Reading a nanobody interface on a Pseudomonas response regulator, one mutation at a time

The surface this nanobody covers is a mixed patch: oily helix and strand residues sit in the middle, with a few charged side chains around them. It belongs to a response regulator from Pseudomonas, a member of the family of bacterial proteins that relay signals. The sequence may be a single domain of the full protein.

Target sequence: MIHKSSRILIADEQHFFRLRIERVLNQLGYHRIAPVQSITELRRLVDYAYAPFDILILNEKFSNQNSFAPLAFCLDSPQILSALIYGSEKLVAGSVIRCGKVSICDATFVDRAELQWIISSTDNSIPVQDTVRYPY
Starting nanobody sequence: QVQLQESGGGLVQPGGSLRLSCAASGSISGINAMGWYRQTPGNQRELVATITSVGLTYYADSLKGRFTISRENAENTVYLQMNSLKPEDTAIYYCKYWGVRNRYNSLQYWGQGTQVTVSS

Numbering simply runs along each chain, so it won't match the usual antibody schemes. Everything here, structures and outcomes alike, is computed; nobody has measured binding for any of these designs.

In the starting model, the binder's CDR3 works around the target's helix residues L75 and D76. K96 forms a salt bridge with D76, W98 packs on L75 and hydrogen-bonds to D76, and Q108 reaches the backbone of L75. CDR2 covers another stretch: L56 packs on K90, L91, I97 and I104, while Y58 sits on E60, P70 and L71. In CDR1, I31 rests on R98 and C99. Each candidate below changes the current lead, which at first is this starting design.

The first candidate is Y58->R, in CDR2. If Y58->R is applied to the binder, binding is predicted to stay flat, so the lead is unchanged. Y58 packs on E60, P70 and L71. R58 instead hydrogen-bonds to the backbone of E60, F62 and F68 and packs on N64, A69 and P70, but the pose shifts and T57 loses one of its hydrogen bonds to K90. The new polar contacts probably just offset what is lost.

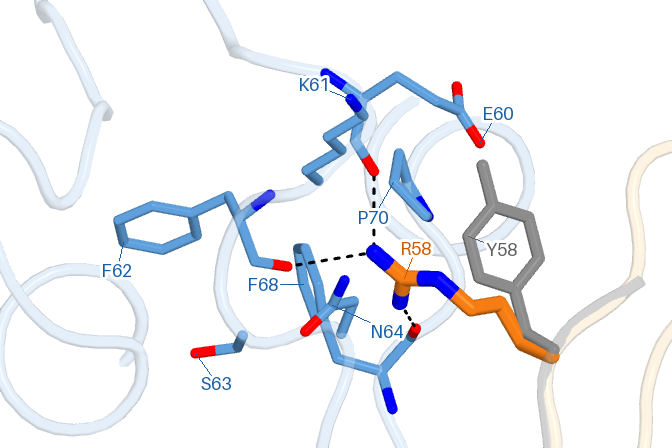
Close-up of Y58->R, with the old side chain gray, the new one orange and target residues such as E60, F62, F68 and P70 blue. Only one of the repeated predictions is pictured each time, with dashes for its possible hydrogen bonds; a bond that most other predictions lack is treated as absent in the text.

Next is G30->D, in CDR1. The predicted effect of G30->D on binding is detrimental, and the mutation is dropped. G30 has only a marginal contact with the target's D130. With D30 the model doesn't settle on a trustworthy pose, so there are no new contacts to read. A likely reason is charge: the mutation puts an acid near another acid.

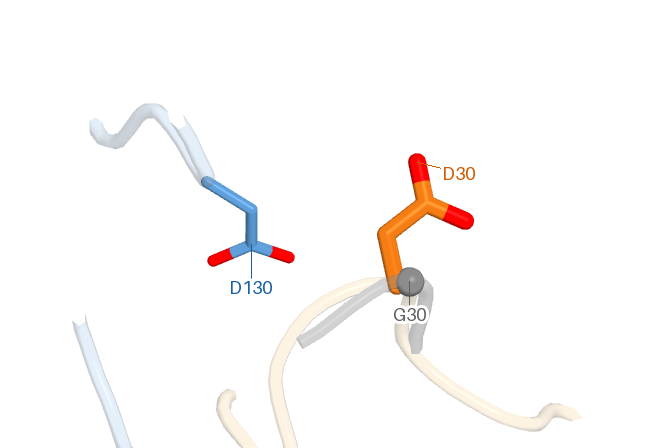
Close-up of G30->D beside target residue D130.

W98->K changes the CDR3 tryptophan that packs on L75 and hydrogen-bonds to D76. Basically, W98->K is predicted to push binding downward, and the lead stays put. The modelled pose is no longer reliable. Lysine could in principle pair with D76, but K96 already does that, and the loss of a broad aromatic surface against L75 is the likelier problem.

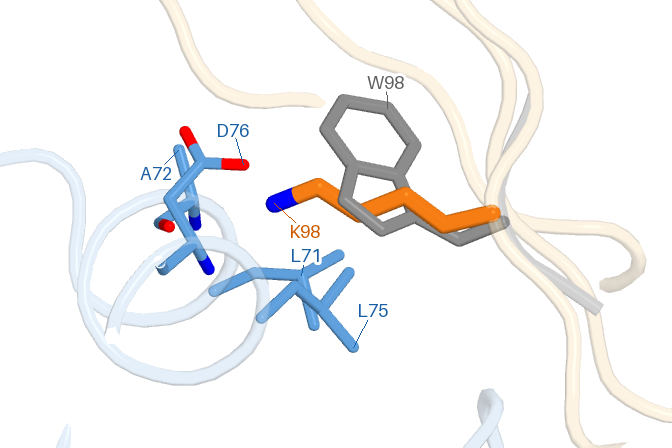
Close-up of W98->K, with target residues L71, A72, L75 and D76.

The next candidate combines I31->Y + L56->H + Y104->S + S106->E. With these four, the binder likely ranks below the current lead as a binder, and none is kept. I31 had been packing on R98 and C99, and L56 on K90, L91, I97 and I104, while Y104 and S106 were only lightly involved. No dependable pose comes out, so the blame can't be assigned. Putting a more polar histidine where L56 meets oily residues may be part of it.

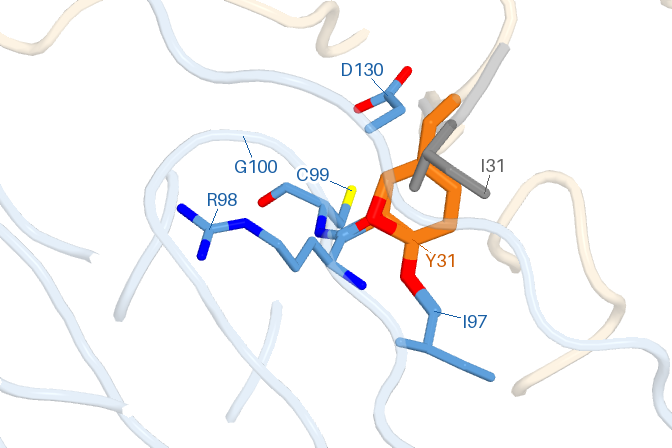
Close-up of I31->Y, with target residues I97, R98, C99, G100 and D130.

Another set of four follows: G30->E + A33->S + L56->V + Y104->N. If this set is applied to the binder, binding is predicted to go down, so the lead stays as it was. Again the model gives no pose worth reading. G30->E brings an acid toward D130, much as G30->D did, and L56->V trims a side chain that packs on several target residues. Either could contribute, but the set can't separate them.

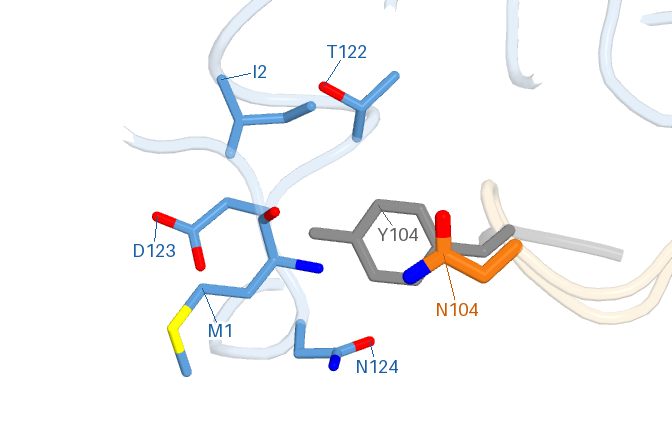
Close-up of Y104->N, with target residues M1, I2, T122, D123 and N124.

S106->Q lengthens a CDR3 side chain that only grazes G100. The predicted effect of S106->Q on binding is neutral, and it isn't carried forward. Q106 does pack on K101, and W98 gains packing on D76, but T57 loses a hydrogen bond to K90 and Y58 loses its packing on P70. The gains and losses plausibly cancel.

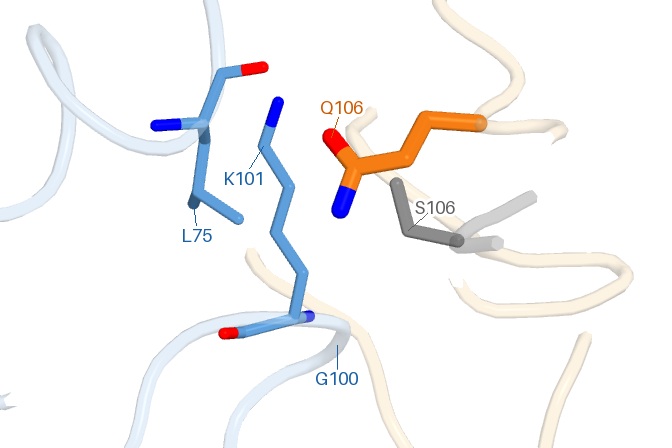
Close-up of S106->Q, with target residues L75, G100 and K101.

Y58->W returns to the CDR2 position already tried as arginine. Basically, Y58->W is predicted to push binding upward, and it becomes part of the current lead. W58 keeps the tyrosine's packing on E60, P70 and L71 and adds A69. The larger aromatic surface probably suits this mostly nonpolar spot.

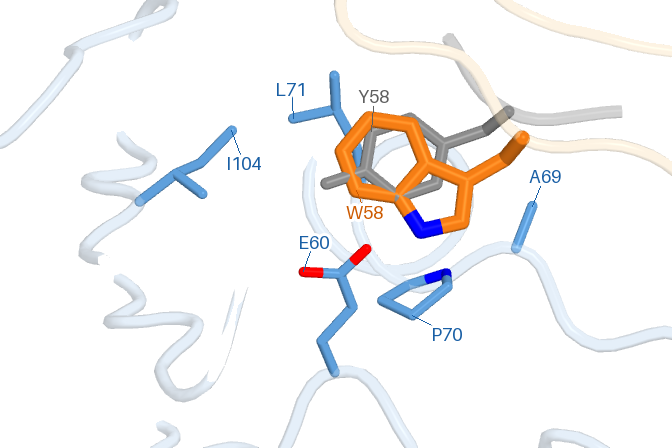
Close-up of Y58->W, with target residues E60, A69, P70, L71 and I104.

I31->T is made on that lead, where I31 packs on R98, C99, V128, Q129 and D130. With I31->T, the binder likely ranks above the current lead as a binder, so T31 is kept. That is surprising from the contacts alone: T31 packs only on D130, and L47 lets go of A69. Perhaps a small polar side chain is more comfortable than an oily one beside D130, but the contacts don't settle it.

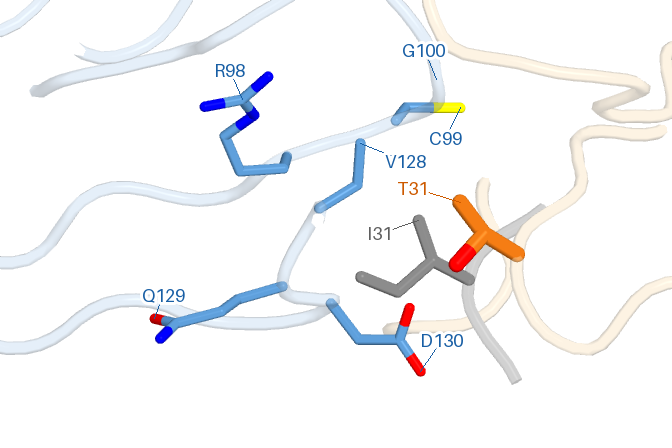
Close-up of I31->T, with target residues R98, C99, G100, V128, Q129 and D130.

Q108->I, late in CDR3, replaces a side chain that now hydrogen-bonds to D76. If Q108->I is applied to the binder, binding is predicted to go up, and I108 joins the lead. The hydrogen bond disappears and I108 only lightly touches L75 and D76, so the contacts don't explain the gain. One possibility is that an oily side chain pays less than glutamine for leaving water.

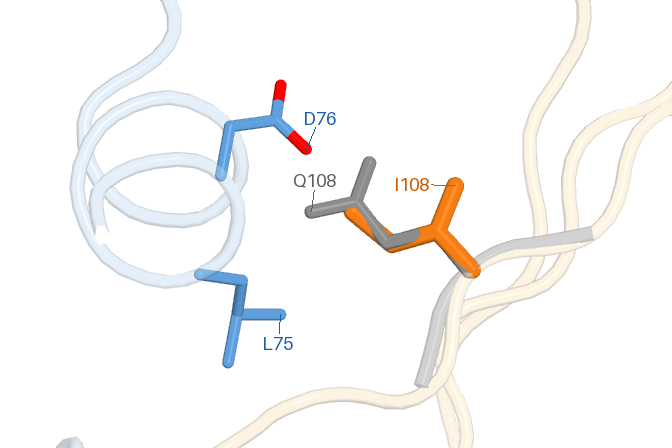
Close-up of Q108->I, with target residues L75 and D76.

Now four together: N32->F + S53->G + R103->K + I108->P. The predicted effect of this set on binding is neutral, and none of it is kept. F32 gains packing on L75, C99, G100 and V128, and the backbones of F32 and G53 both hydrogen-bond to Q129. Meanwhile K103 gives up R103's packing on D123, P108 has no lasting contact, and the pose shifts. The added contacts bring no net predicted benefit, perhaps because other changes in the set cost as much.

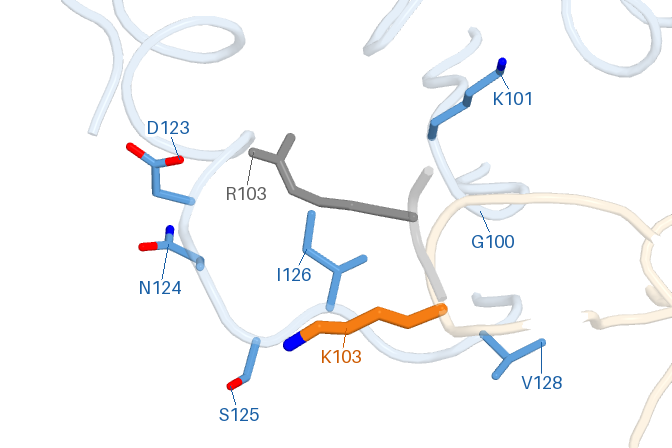
Close-up of R103->K, with target residues including G100, K101, D123, N124 and V128.

The next candidate reworks CDR3 with V100->W + R103->L + Y104->R + S106->I. Basically, this set is predicted to push binding upward, and all four mutations enter the lead. V100 packed on G100 alone, while W100 also covers L75 and C99. L103 swaps packing on D123 for a backbone-to-backbone hydrogen bond with K101. R104 only skims L81 and T122, where Y104 had packed on L81. I106 trades a hydrogen bond to the backbone of L75 for packing on L75 and K101. More nonpolar surface at 100 and 106 is a reasonable explanation, but the four arrive together and can't be credited separately.

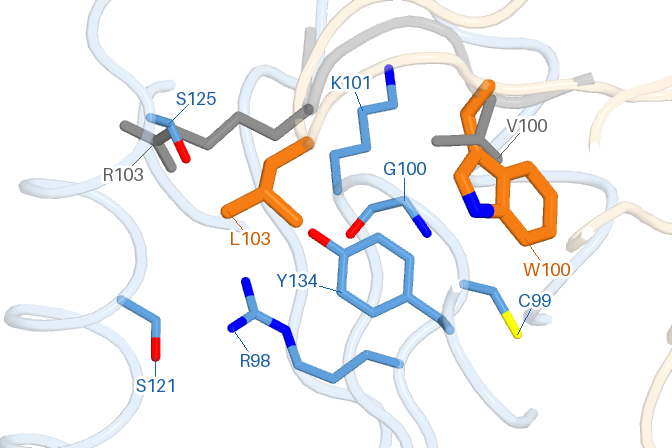
Close-up of V100->W and R103->L, with target residues including R98, C99, G100, K101 and S121.

T52->S is a tiny trim in CDR2. With T52->S, the binder likely ranks below the current lead as a binder, so T52 stays. Both side chains lightly touch L71 and C99, and the model even shows extra packing from L47 and W58. The contacts don't explain the drop; all that is certain is that serine lacks threonine's methyl group.

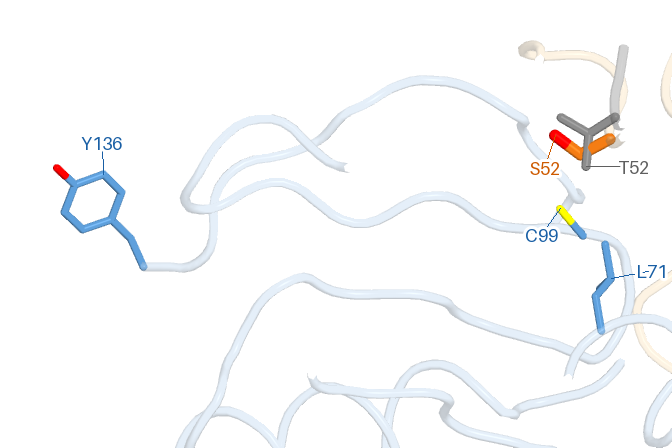
Close-up of T52->S, with target residues L71, C99 and Y136.

N102->G removes a CDR3 side chain. If N102->G is applied to the binder, binding is predicted to stay flat, and the lead is unchanged. Both residues lightly touch G100 and V128, though W98 loses its packing on D76. The asparagine side chain probably contributes little.

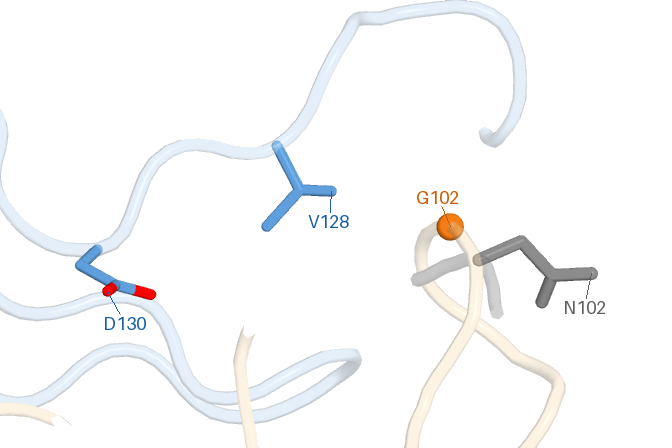
Close-up of N102->G, with target residues V128 and D130.

G55->A adds a single methyl group in CDR2. The predicted effect of G55->A on binding is neutral, and it isn't carried forward. Neither residue holds a lasting contact with the target, which fits the lack of change.

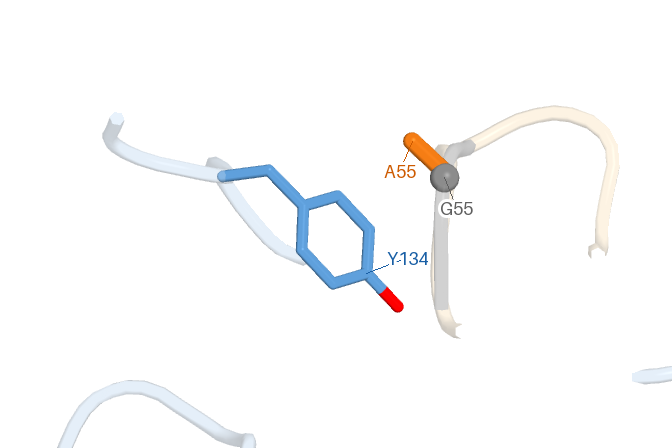
Close-up of G55->A, with target residue Y134.

I106->M swaps one oily CDR3 side chain for another. Basically, I106->M is predicted to push binding downward, so I106 stays. M106 still packs on L75 but loses K101, and the pose shifts. Methionine is the floppier side chain, so holding it in place may cost more.

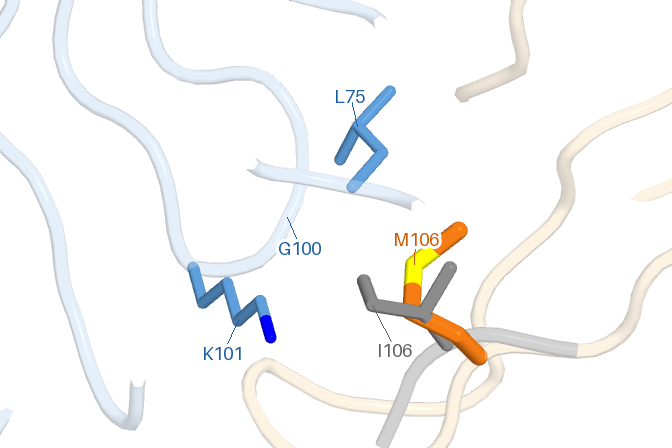
Close-up of I106->M, with target residues L75, G100 and K101.

W58->Y puts the original tyrosine back into the current lead, where W58 packs on F68 and A69. With W58->Y, the binder likely ranks below the current lead as a binder, and W58 stays. Y58 goes back to E60, P70 and L71, and L47 regains A69, yet this doesn't make up the difference. The smaller aromatic surface is the likely reason, in line with the earlier gain from Y58->W.

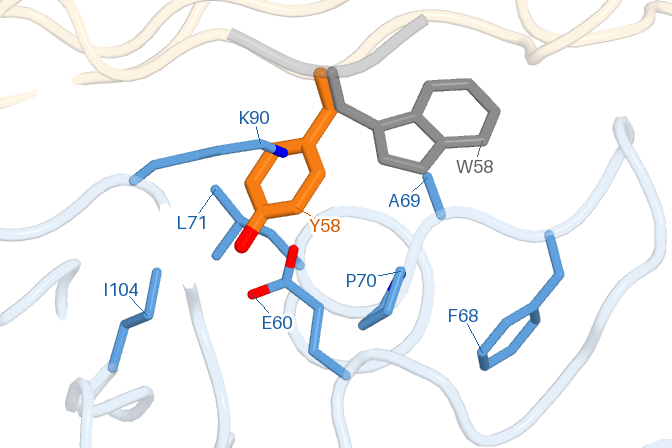
Close-up of W58->Y, with target residues including E60, F68, A69, P70 and L71.

The best design overall is therefore the lead carrying I31->T, Y58->W, V100->W, R103->L, Y104->R, S106->I and Q108->I. It is predicted to rank far above the starting design, with a confidently modelled interface.

Final nanobody sequence: QVQLQESGGGLVQPGGSLRLSCAASGSISGTNAMGWYRQTPGNQRELVATITSVGLTWYADSLKGRFTISRENAENTVYLQMNSLKPEDTAIYYCKYWGWRNLRNILIYWGQGTQVTVSS

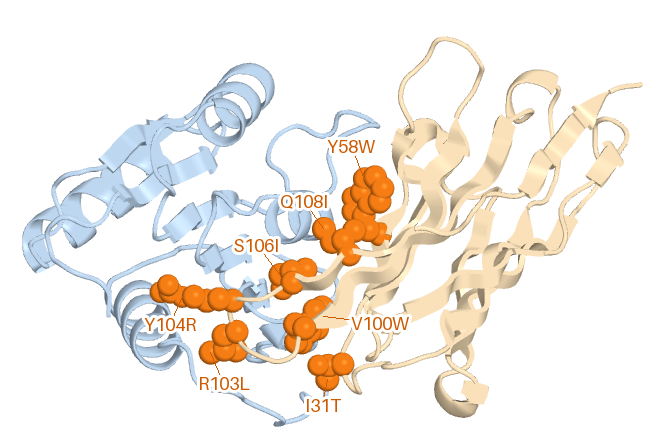
The whole final complex, with the target pale blue, the binder pale orange and the side chains that differ from the start shown as orange spheres.

So what does this target want from a binder? Around L75 and D76, the predictions favor keeping W98, since lysine there is predicted to hurt. K96 holds its salt bridge with D76 in the final model, though it was never varied. Position 58 wants a large aromatic: tryptophan beats tyrosine in both backgrounds tested, and arginine only matched tyrosine in the starting design. Position 106 favors isoleucine over methionine against L75 and K101. W100 adds packing on L75, C99 and G100, but its benefit was only seen as part of a set.

At position 31, threonine is favored over isoleucine near D130, and at 108 isoleucine over glutamine, though the contacts explain neither well. Keep T52. L56 is best left alone, with some doubt, because it was only changed within losing sets. Avoid acids at position 30, close to D130; aspartate alone is predicted to hurt, and glutamate appeared in a losing set. Positions 55 and 102 tolerated the small changes tried, so they look like poor places to seek large gains.